# Reshaping a nanobody against 6-carboxy-5,6,7,8-tetrahydropterin synthase

The surface covered by this nanobody consisted of an exposed helix, a polar loop beside it and part of a neighbouring strand. It belonged to 6-carboxy-5,6,7,8-tetrahydropterin synthase from a Poribacteria bacterium.

Target sequence: MSFLTFIFRFSWNYKERTLKTTVLVPFEFYASYSLSIRETSHTHHWTLKLFVTGIPRNGMVIDILKLREITNPHIERIANTYLNENEVLDQRQAENPTCEMLCMYFFSHVAPQLEGYDVELSGVEVEIREPEGNEWGSARLEVD

Starting nanobody (VHH, 112 residues): EVQLVESGGGLVQAGGSLRLSCVASGIDLSRAAIAWYRQPPGNERDWVATIILDFTAYADSVKGRFTVSRDNAKNTLYLQMNSLEPEDTATYYCWDILRRIWGQGTLVTVSS

Folding the sequences together gives this model.
Amino acid sequence: MSFLTFIFRFSWNYKERTLKTTVLVPFEFYASYSLSIRETSHTHHWTLKLFVTGIPRNGMVIDILKLREITNPHIERIANTYLNENEVLDQRQAENPTCEMLCMYFFSHVAPQLEGYDVELSGVEVEIREPEGNEWGSARLEVD
Amino acid sequence: EVQLVESGGGLVQAGGSLRLSCVASGIDLSRAAIAWYRQPPGNERDWVATIILDFTAYADSVKGRFTVSRDNAKNTLYLQMNSLEPEDTATYYCWDILRRIWGQGTLVTVSS
């Protein structure tokens, strides 16, 4: 192994420390759920936040309009529905459609569709609020 | 070193079934985020299905016909494909979402 090969390997490893940017893109929708089959369902306001990480090119990590094009169909399939009976959701998600379960739903659908954009879906956050109350809850799925 | 190796592709008649395998080494599949993709001849890769922990997601075109499952003892992911159509003809790949590692692919041909 030549001296130049050795220098190249060290330089390459050193240059892997790059600055990355995370873009936060929010979405909102309404949907209802109940914690058990015997409970009365409630319509809730939901907020989705996607965290997309990458190296900016032309000032952008990802075109936000493109990210919305990828994400909106997955929102539309559950918006204004009763989540516990929505066939789009995995059976475990539908049985208990919590913020945590919706994080998994969105990650599972969105992350693979970002493959061609040289970015990472580094987090998904879902928040729920009662329509007429101050109560809310949230969960965030993070990529280590 | 992380590797994903697909197998189980072949020729099958329309309406038939086929099970693909994705064997992993260097990672624990029970804790990985893996997607199945397919690339029809002369076309771009299409997402097929995702499995993360015990949660699954499917593309509309395959939902109800394809099922992802995992055998943790064999560190193997399966794609069970039922009611196959000629439009399912493609090279099928497994892809580690977080590590961005592709398998080599396995060809599935569905004849009419």

Residues are numbered sequentially along each chain, not by an antibody scheme. At the outset, the binder's CDR2 lay against the target helix around M104 and S108 and reached the loop at D90. Its framework met target P112, and its CDR3 met target E115 and V143.

All structures were generated by a model, and effects on binding were predicted from them rather than measured. Each step altered the best design so far, called the incumbent, and was compared with it.

## Step 1: F55Y

Binder F55, in CDR2, rested against target R92, Q93, M101 and M104. With a hydroxyl added to its ring, the design came out ahead in the prediction and became the incumbent.

Y55 hydrogen-bonded to the backbone of target D90 and touched M101, M104, Y105 and S108. Next door, binder D54 exchanged its salt bridge to target R92 for backbone hydrogen bonds to R92 and Q93. Tyrosine probably suited this site because it could cover the helix while fastening to the loop.

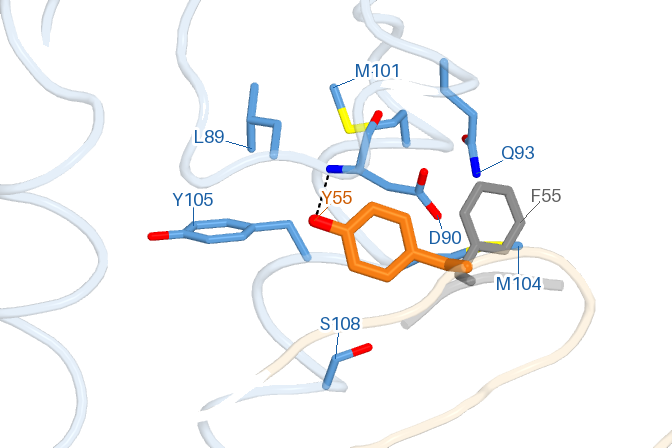
F55Y is shown with the old side chain in gray, the new one in orange and target residues, including D90, M101, M104 and Y105, in blue. In every panel, a dashed line is a polar contact in that particular model; some don't hold up in repeat predictions, and the text doesn't count them.

## Step 2: I52K, L53R and L98M

In CDR2, I52 touched target F107 and L53 touched target M104, while L98 in CDR3 touched target V143. The calculation strongly disfavored their joint replacement, and the incumbent stayed.

The variant could not be placed reliably on the target. Two positive charges may have been incompatible with the nonpolar patch, although no single change could be blamed.

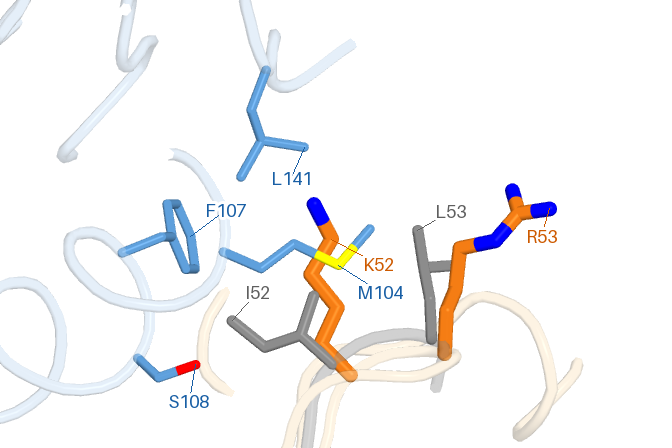
I52K and L53R are laid onto the earlier design's pose, beside target M104, F107, S108 and L141.

## Step 3: L53Y

Binder L53, still against target M104, was now changed alone. The modelled interface improved, and tyrosine was carried forward.

Y53 kept the same partner, and binder I52 also reached target M104. Aromatic rings often associate well with methionine, so the broader side chain plausibly covered it better.

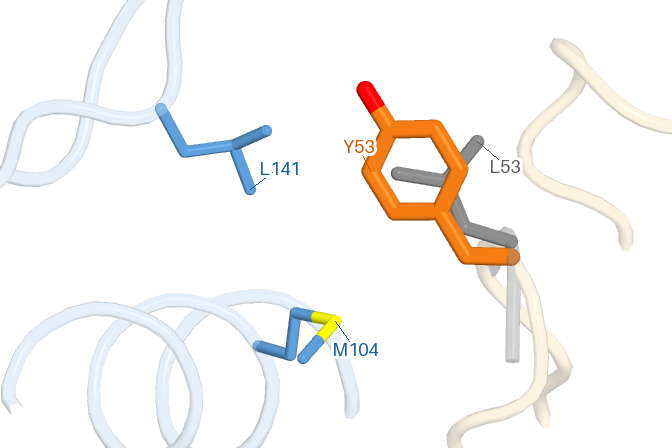
L53Y is shown with target M104 and L141.

## Step 4: Y55L and R100K

Binder Y55 bridged the target's loop and helix, and R100 in CDR3 hydrogen-bonded to the backbone of target V119. This pair of changes came out far behind in the prediction and was dropped.

K100 preserved its bond. L55 had no hydrogen bond to target D90 and no longer reached Y105 or S108, making it the likelier cause.

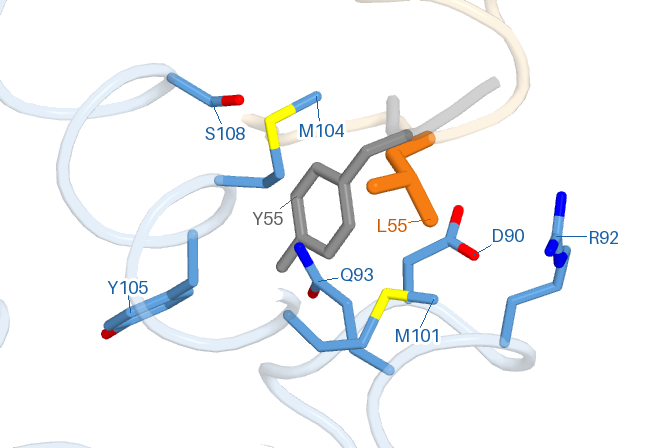
Y55L appears among target D90, Q93, M101, M104, Y105 and S108.

## Step 5: S30R, I52L and R100K

S30, in CDR1, had no consistent partner on the target. Binder I52 lay against target M104, F107 and L141, and binder R100 bonded to the target's V119 backbone. Together the changes were predicted to be helpful, and all three entered the incumbent.

L52 and K100 kept their predecessors' partners, and R30 made no lasting contact, so the contacts did not explain the gain.

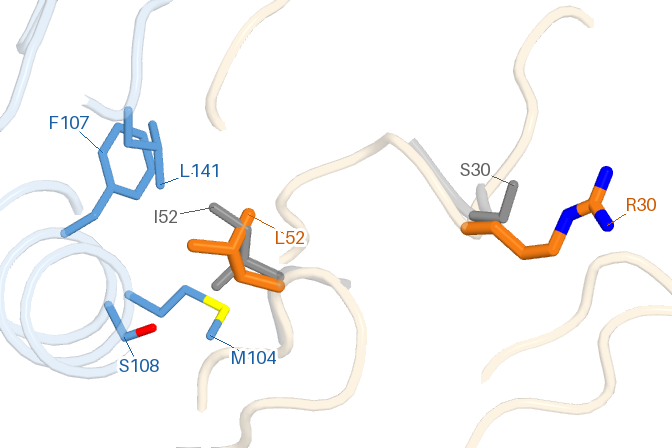
I52L and S30R are shown with target M104, F107, S108 and L141.

## Step 6: L52S

Serine replaced binder L52, which had leaned on target M104, F107 and L141. The modelled interface deteriorated, so leucine remained.

S52 hydrogen-bonded to target S108, while binder A33 and A57 picked up contacts with target F107 and S108, respectively. These additions apparently did not repay the loss of nonpolar packing at position 52.

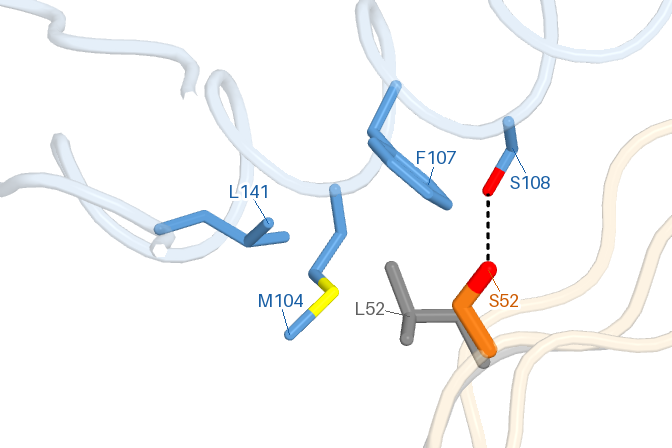
L52S is seen beside target M104, F107, S108 and L141.

## Step 7: L52V and T56V

Binder L52 occupied the same nonpolar patch. T56, also in CDR2, hydrogen-bonded to target D90 and R92 through its side chain and to D90 through its backbone. The calculation favored the two valines, and both were kept.

V52 nestled against target F107 and S108, and V56 retained only the backbone bond. Binder A33 and A57 gained the same contacts as in step 6, although binder D54 lost its bond to target Q93 and binder I97 left target F107. A compact nonpolar residue at 52 may have let its neighbours settle closer, but the two changes were not separated.

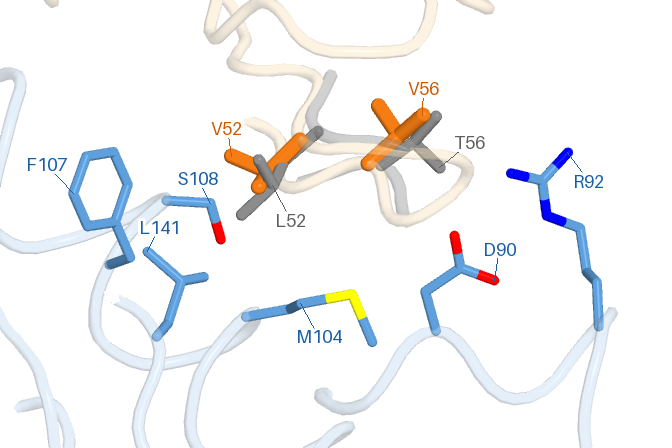
L52V and T56V are shown with target D90, R92, M104, F107 and S108.

## Step 8: Y55N

Binder Y55, bonded to target D90 and spread along the helix, was changed to asparagine. This was predicted to be very harmful, and the incumbent stood.

N55 touched only target M104, and binder V52 lost contact with target S108. A short polar group seemingly could not span the distance between loop and helix.

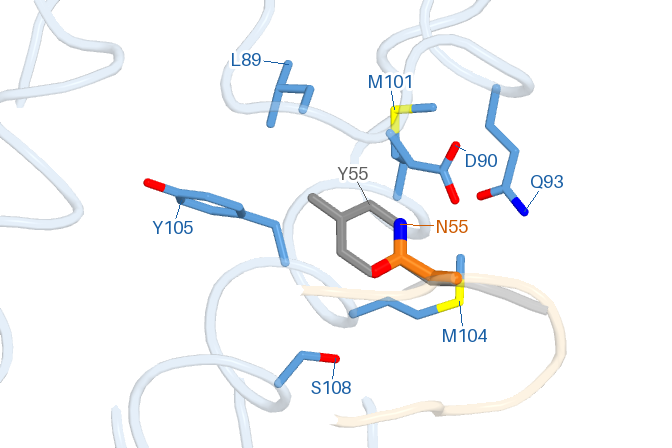
Y55N appears with target D90, M101, M104, Y105 and S108.

## Step 9: Y53F

This change removed the hydroxyl from binder Y53, which lay on target M104. It was predicted to be harmless but offered no clear advantage, so tyrosine stayed.

F53 still covered target M104, though binder A57 lost contact with target S108. Taken with step 3, this suggested that the ring mattered more here than the hydroxyl.

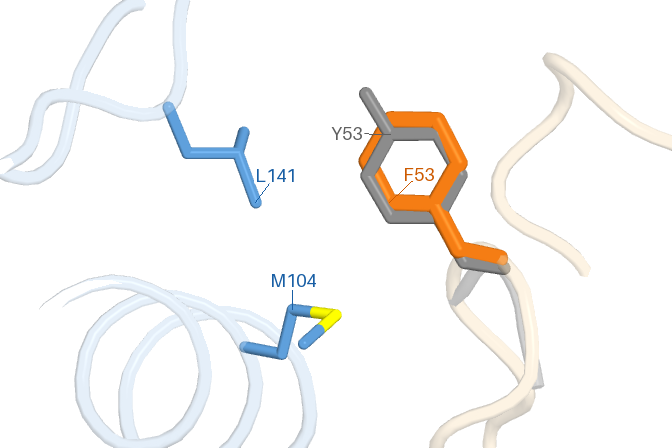
Y53F is shown beside target M104 and L141.

## Step 10: T50N

T50, in CDR2, pressed against target S108 and hydrogen-bonded to its backbone. With asparagine in its place, the modelled interface deteriorated sharply, and the change was discarded.

N50 reproduced both interactions, yet binder D54 and Y55 lost their hydrogen bonds to target R92 and D90. The differently shaped side chain may have shifted CDR2, with the cost appearing several residues away.

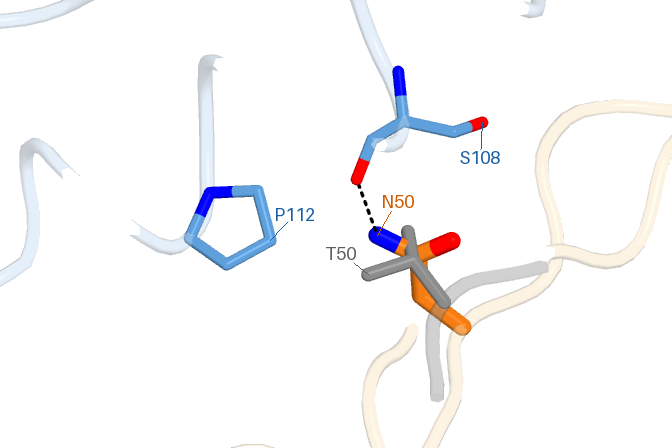
T50N is shown with target S108 and P112.

## Step 11: A33P, Y53E and Y55Q

A33 in CDR1 touched target F107, binder Y53 touched target M104, and binder Y55 linked the target's loop and helix. The variant came out behind in the prediction and was set aside.

P33 and E53 kept the same partners. Q55 lost the hydrogen bond to target D90 and contact with M101, Y105 and S108, while binder D54 reverted to a salt bridge with target R92. Removing both rings was a plausible cause, though proline may have contributed.

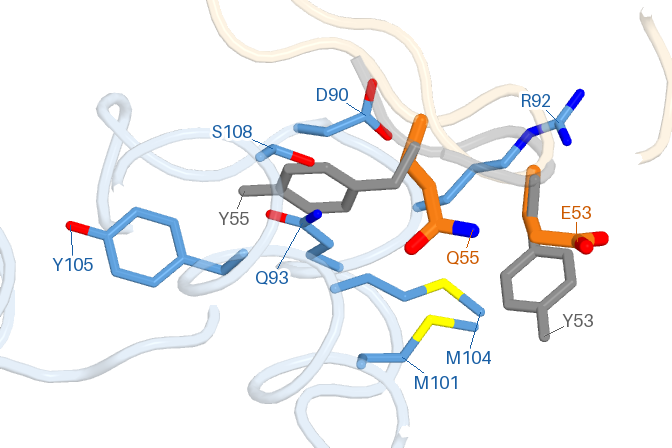
Y55Q and Y53E appear with target D90, R92, Q93, M104 and Y105.

## Step 12: V52T, Y55F and V56D

Binder V52 sat against target F107 and S108, while binder Y55 and V56 both hydrogen-bonded to target D90. The combination was heavily disfavored by the calculation and was not adopted.

T52 touched target M104 instead, and both bonds to D90 disappeared. D56 formed a backbone bond to target Q91 and a salt bridge with R92. CDR2 appeared to have taken a different grip on the loop, which even a new charge pair did not redeem.

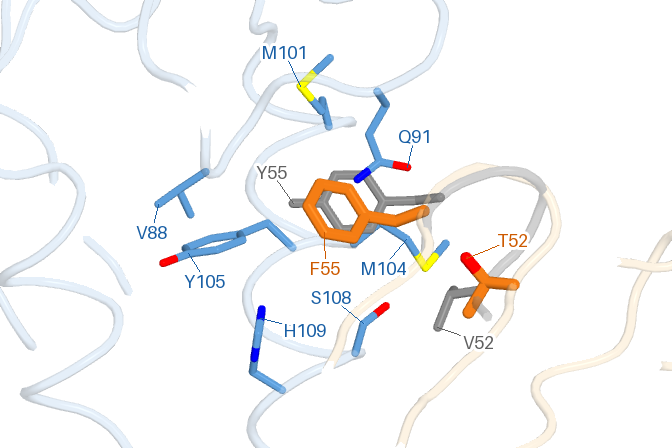
Y55F and V52T are shown with target Q91, M101, M104, Y105 and S108.

## Step 13: A57T

A57, in CDR2, fitted against target S108 and H109. Enlarging it to threonine was predicted to be harmful, and alanine was retained.

T57 kept both contacts and added a hydrogen bond to target S108, but binder Y55 no longer touched that serine. The extra bulk probably crowded the tyrosine.

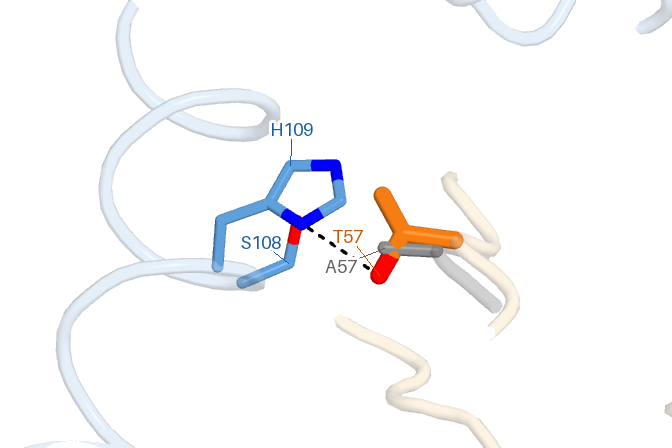
A57T is seen beside target S108 and H109.

## Step 14: D54W, V56N and W95K

Binder D54 touched target Q93 and made a backbone bond to R92, and binder V56 made one to target D90. W95, in CDR3, lay against target E115. The modelled interface deteriorated with these changes, leaving the incumbent in place.

W54 reached target Q93, M101 and M104, and K95 formed a salt bridge with target E115. However, N56 only grazed the loop, and both backbone bonds were gone. Those losses may have outweighed the additions.

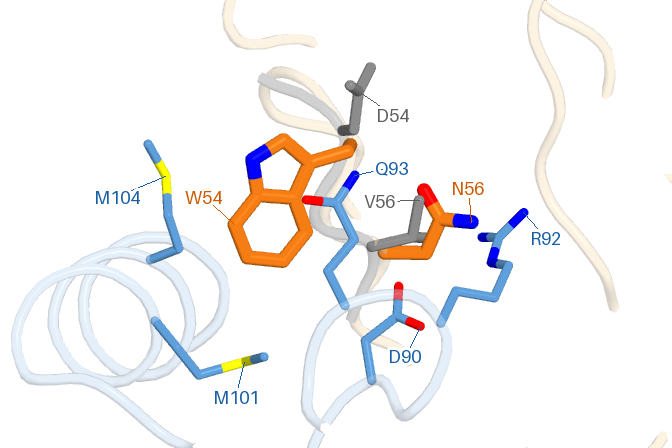
D54W and V56N appear with target D90, R92, Q93, M101 and M104.

## Step 15: T50M, D54S and W95E

Binder T50, D54 and W95 engaged target S108, R92 and E115, respectively. Their replacements fell far behind in the prediction and were rejected.

The model found no dependable arrangement for this complex. Methionine might have been too long for its site, or glutamate might have repelled target E115, but neither explanation could be checked against contacts.

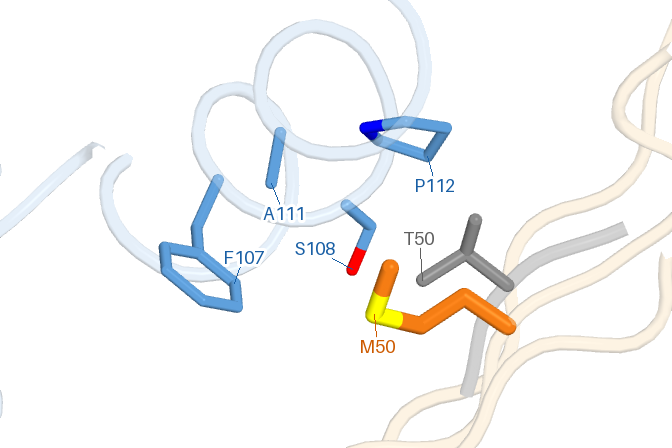
T50M is shown with target F107, S108, A111 and P112.

## Step 16: Y53V and D54Q

Binder Y53 covered target M104, and binder D54 held the target loop at R92 and Q93. The calculation disfavored this pair of changes, and the incumbent was kept.

V53 still touched target M104, but Q54 merely brushed target D90 and Q93, without the bond to R92. A smaller nonpolar surface, a looser hold on the loop, or both could have been responsible.

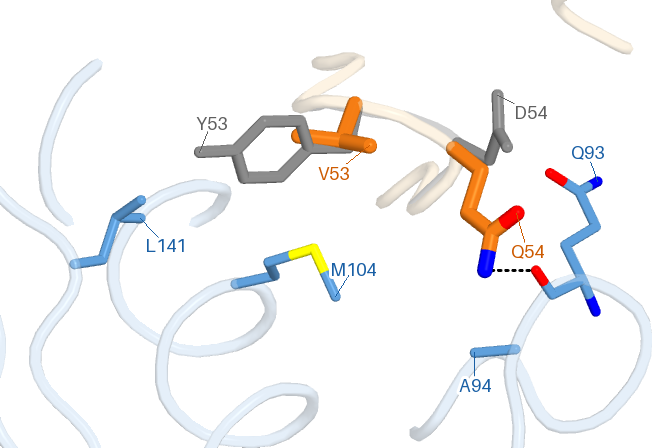
D54Q and Y53V are shown with target Q93, A94, M104 and L141.

## The final design and what the target asks of a binder

The best design overall was the one from step 7, carrying S30R, I52V, L53Y, F55Y, T56V and R100K. It came out far ahead of the starting nanobody in the prediction, and its interface was modelled with confidence.

Final sequence: EVQLVESGGGLVQAGGSLRLSCVASGIDLRRAAIAWYRQPPGNERDWVATIVYDYVAYADSVKGRFTVSRDNAKNTLYLQMNSLEPEDTATYYCWDILRKIWGQGTLVTVSS

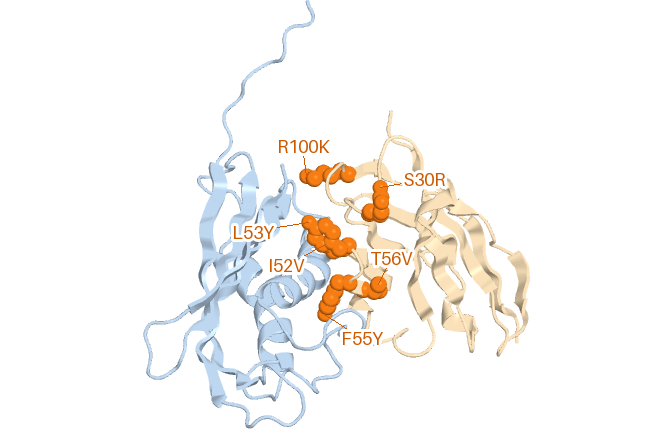
The whole final complex is shown with the target in pale blue, the binder in pale orange and the side chains that differ from the start as orange spheres.

The predictions favored a CDR2 that held the target's helix and loop together. They preferred tyrosine at binder position 55, with its ring on the helix and a hydrogen bond to the target's D90 backbone, and an aromatic ring at 53 over target M104. Around target F107 and S108, they favored compact binder residues: threonine at 50, a nonpolar side chain such as valine at 52, and alanine at 57. Binder D54 and V56 gripped the loop through their backbones.

Other contacts completed the modelled interface, although none was tested alone. Binder Y37 and W47 met target P112, binder W95 and W102 lay against target E115, and binder D60 and K100 paired with target R77 and D118.

The predictions argued against losing the ring at 55, putting polar or charged residues at 52, enlarging 50 or 57, and accepting new salt bridges at the expense of the existing hydrogen bonds to the target loop.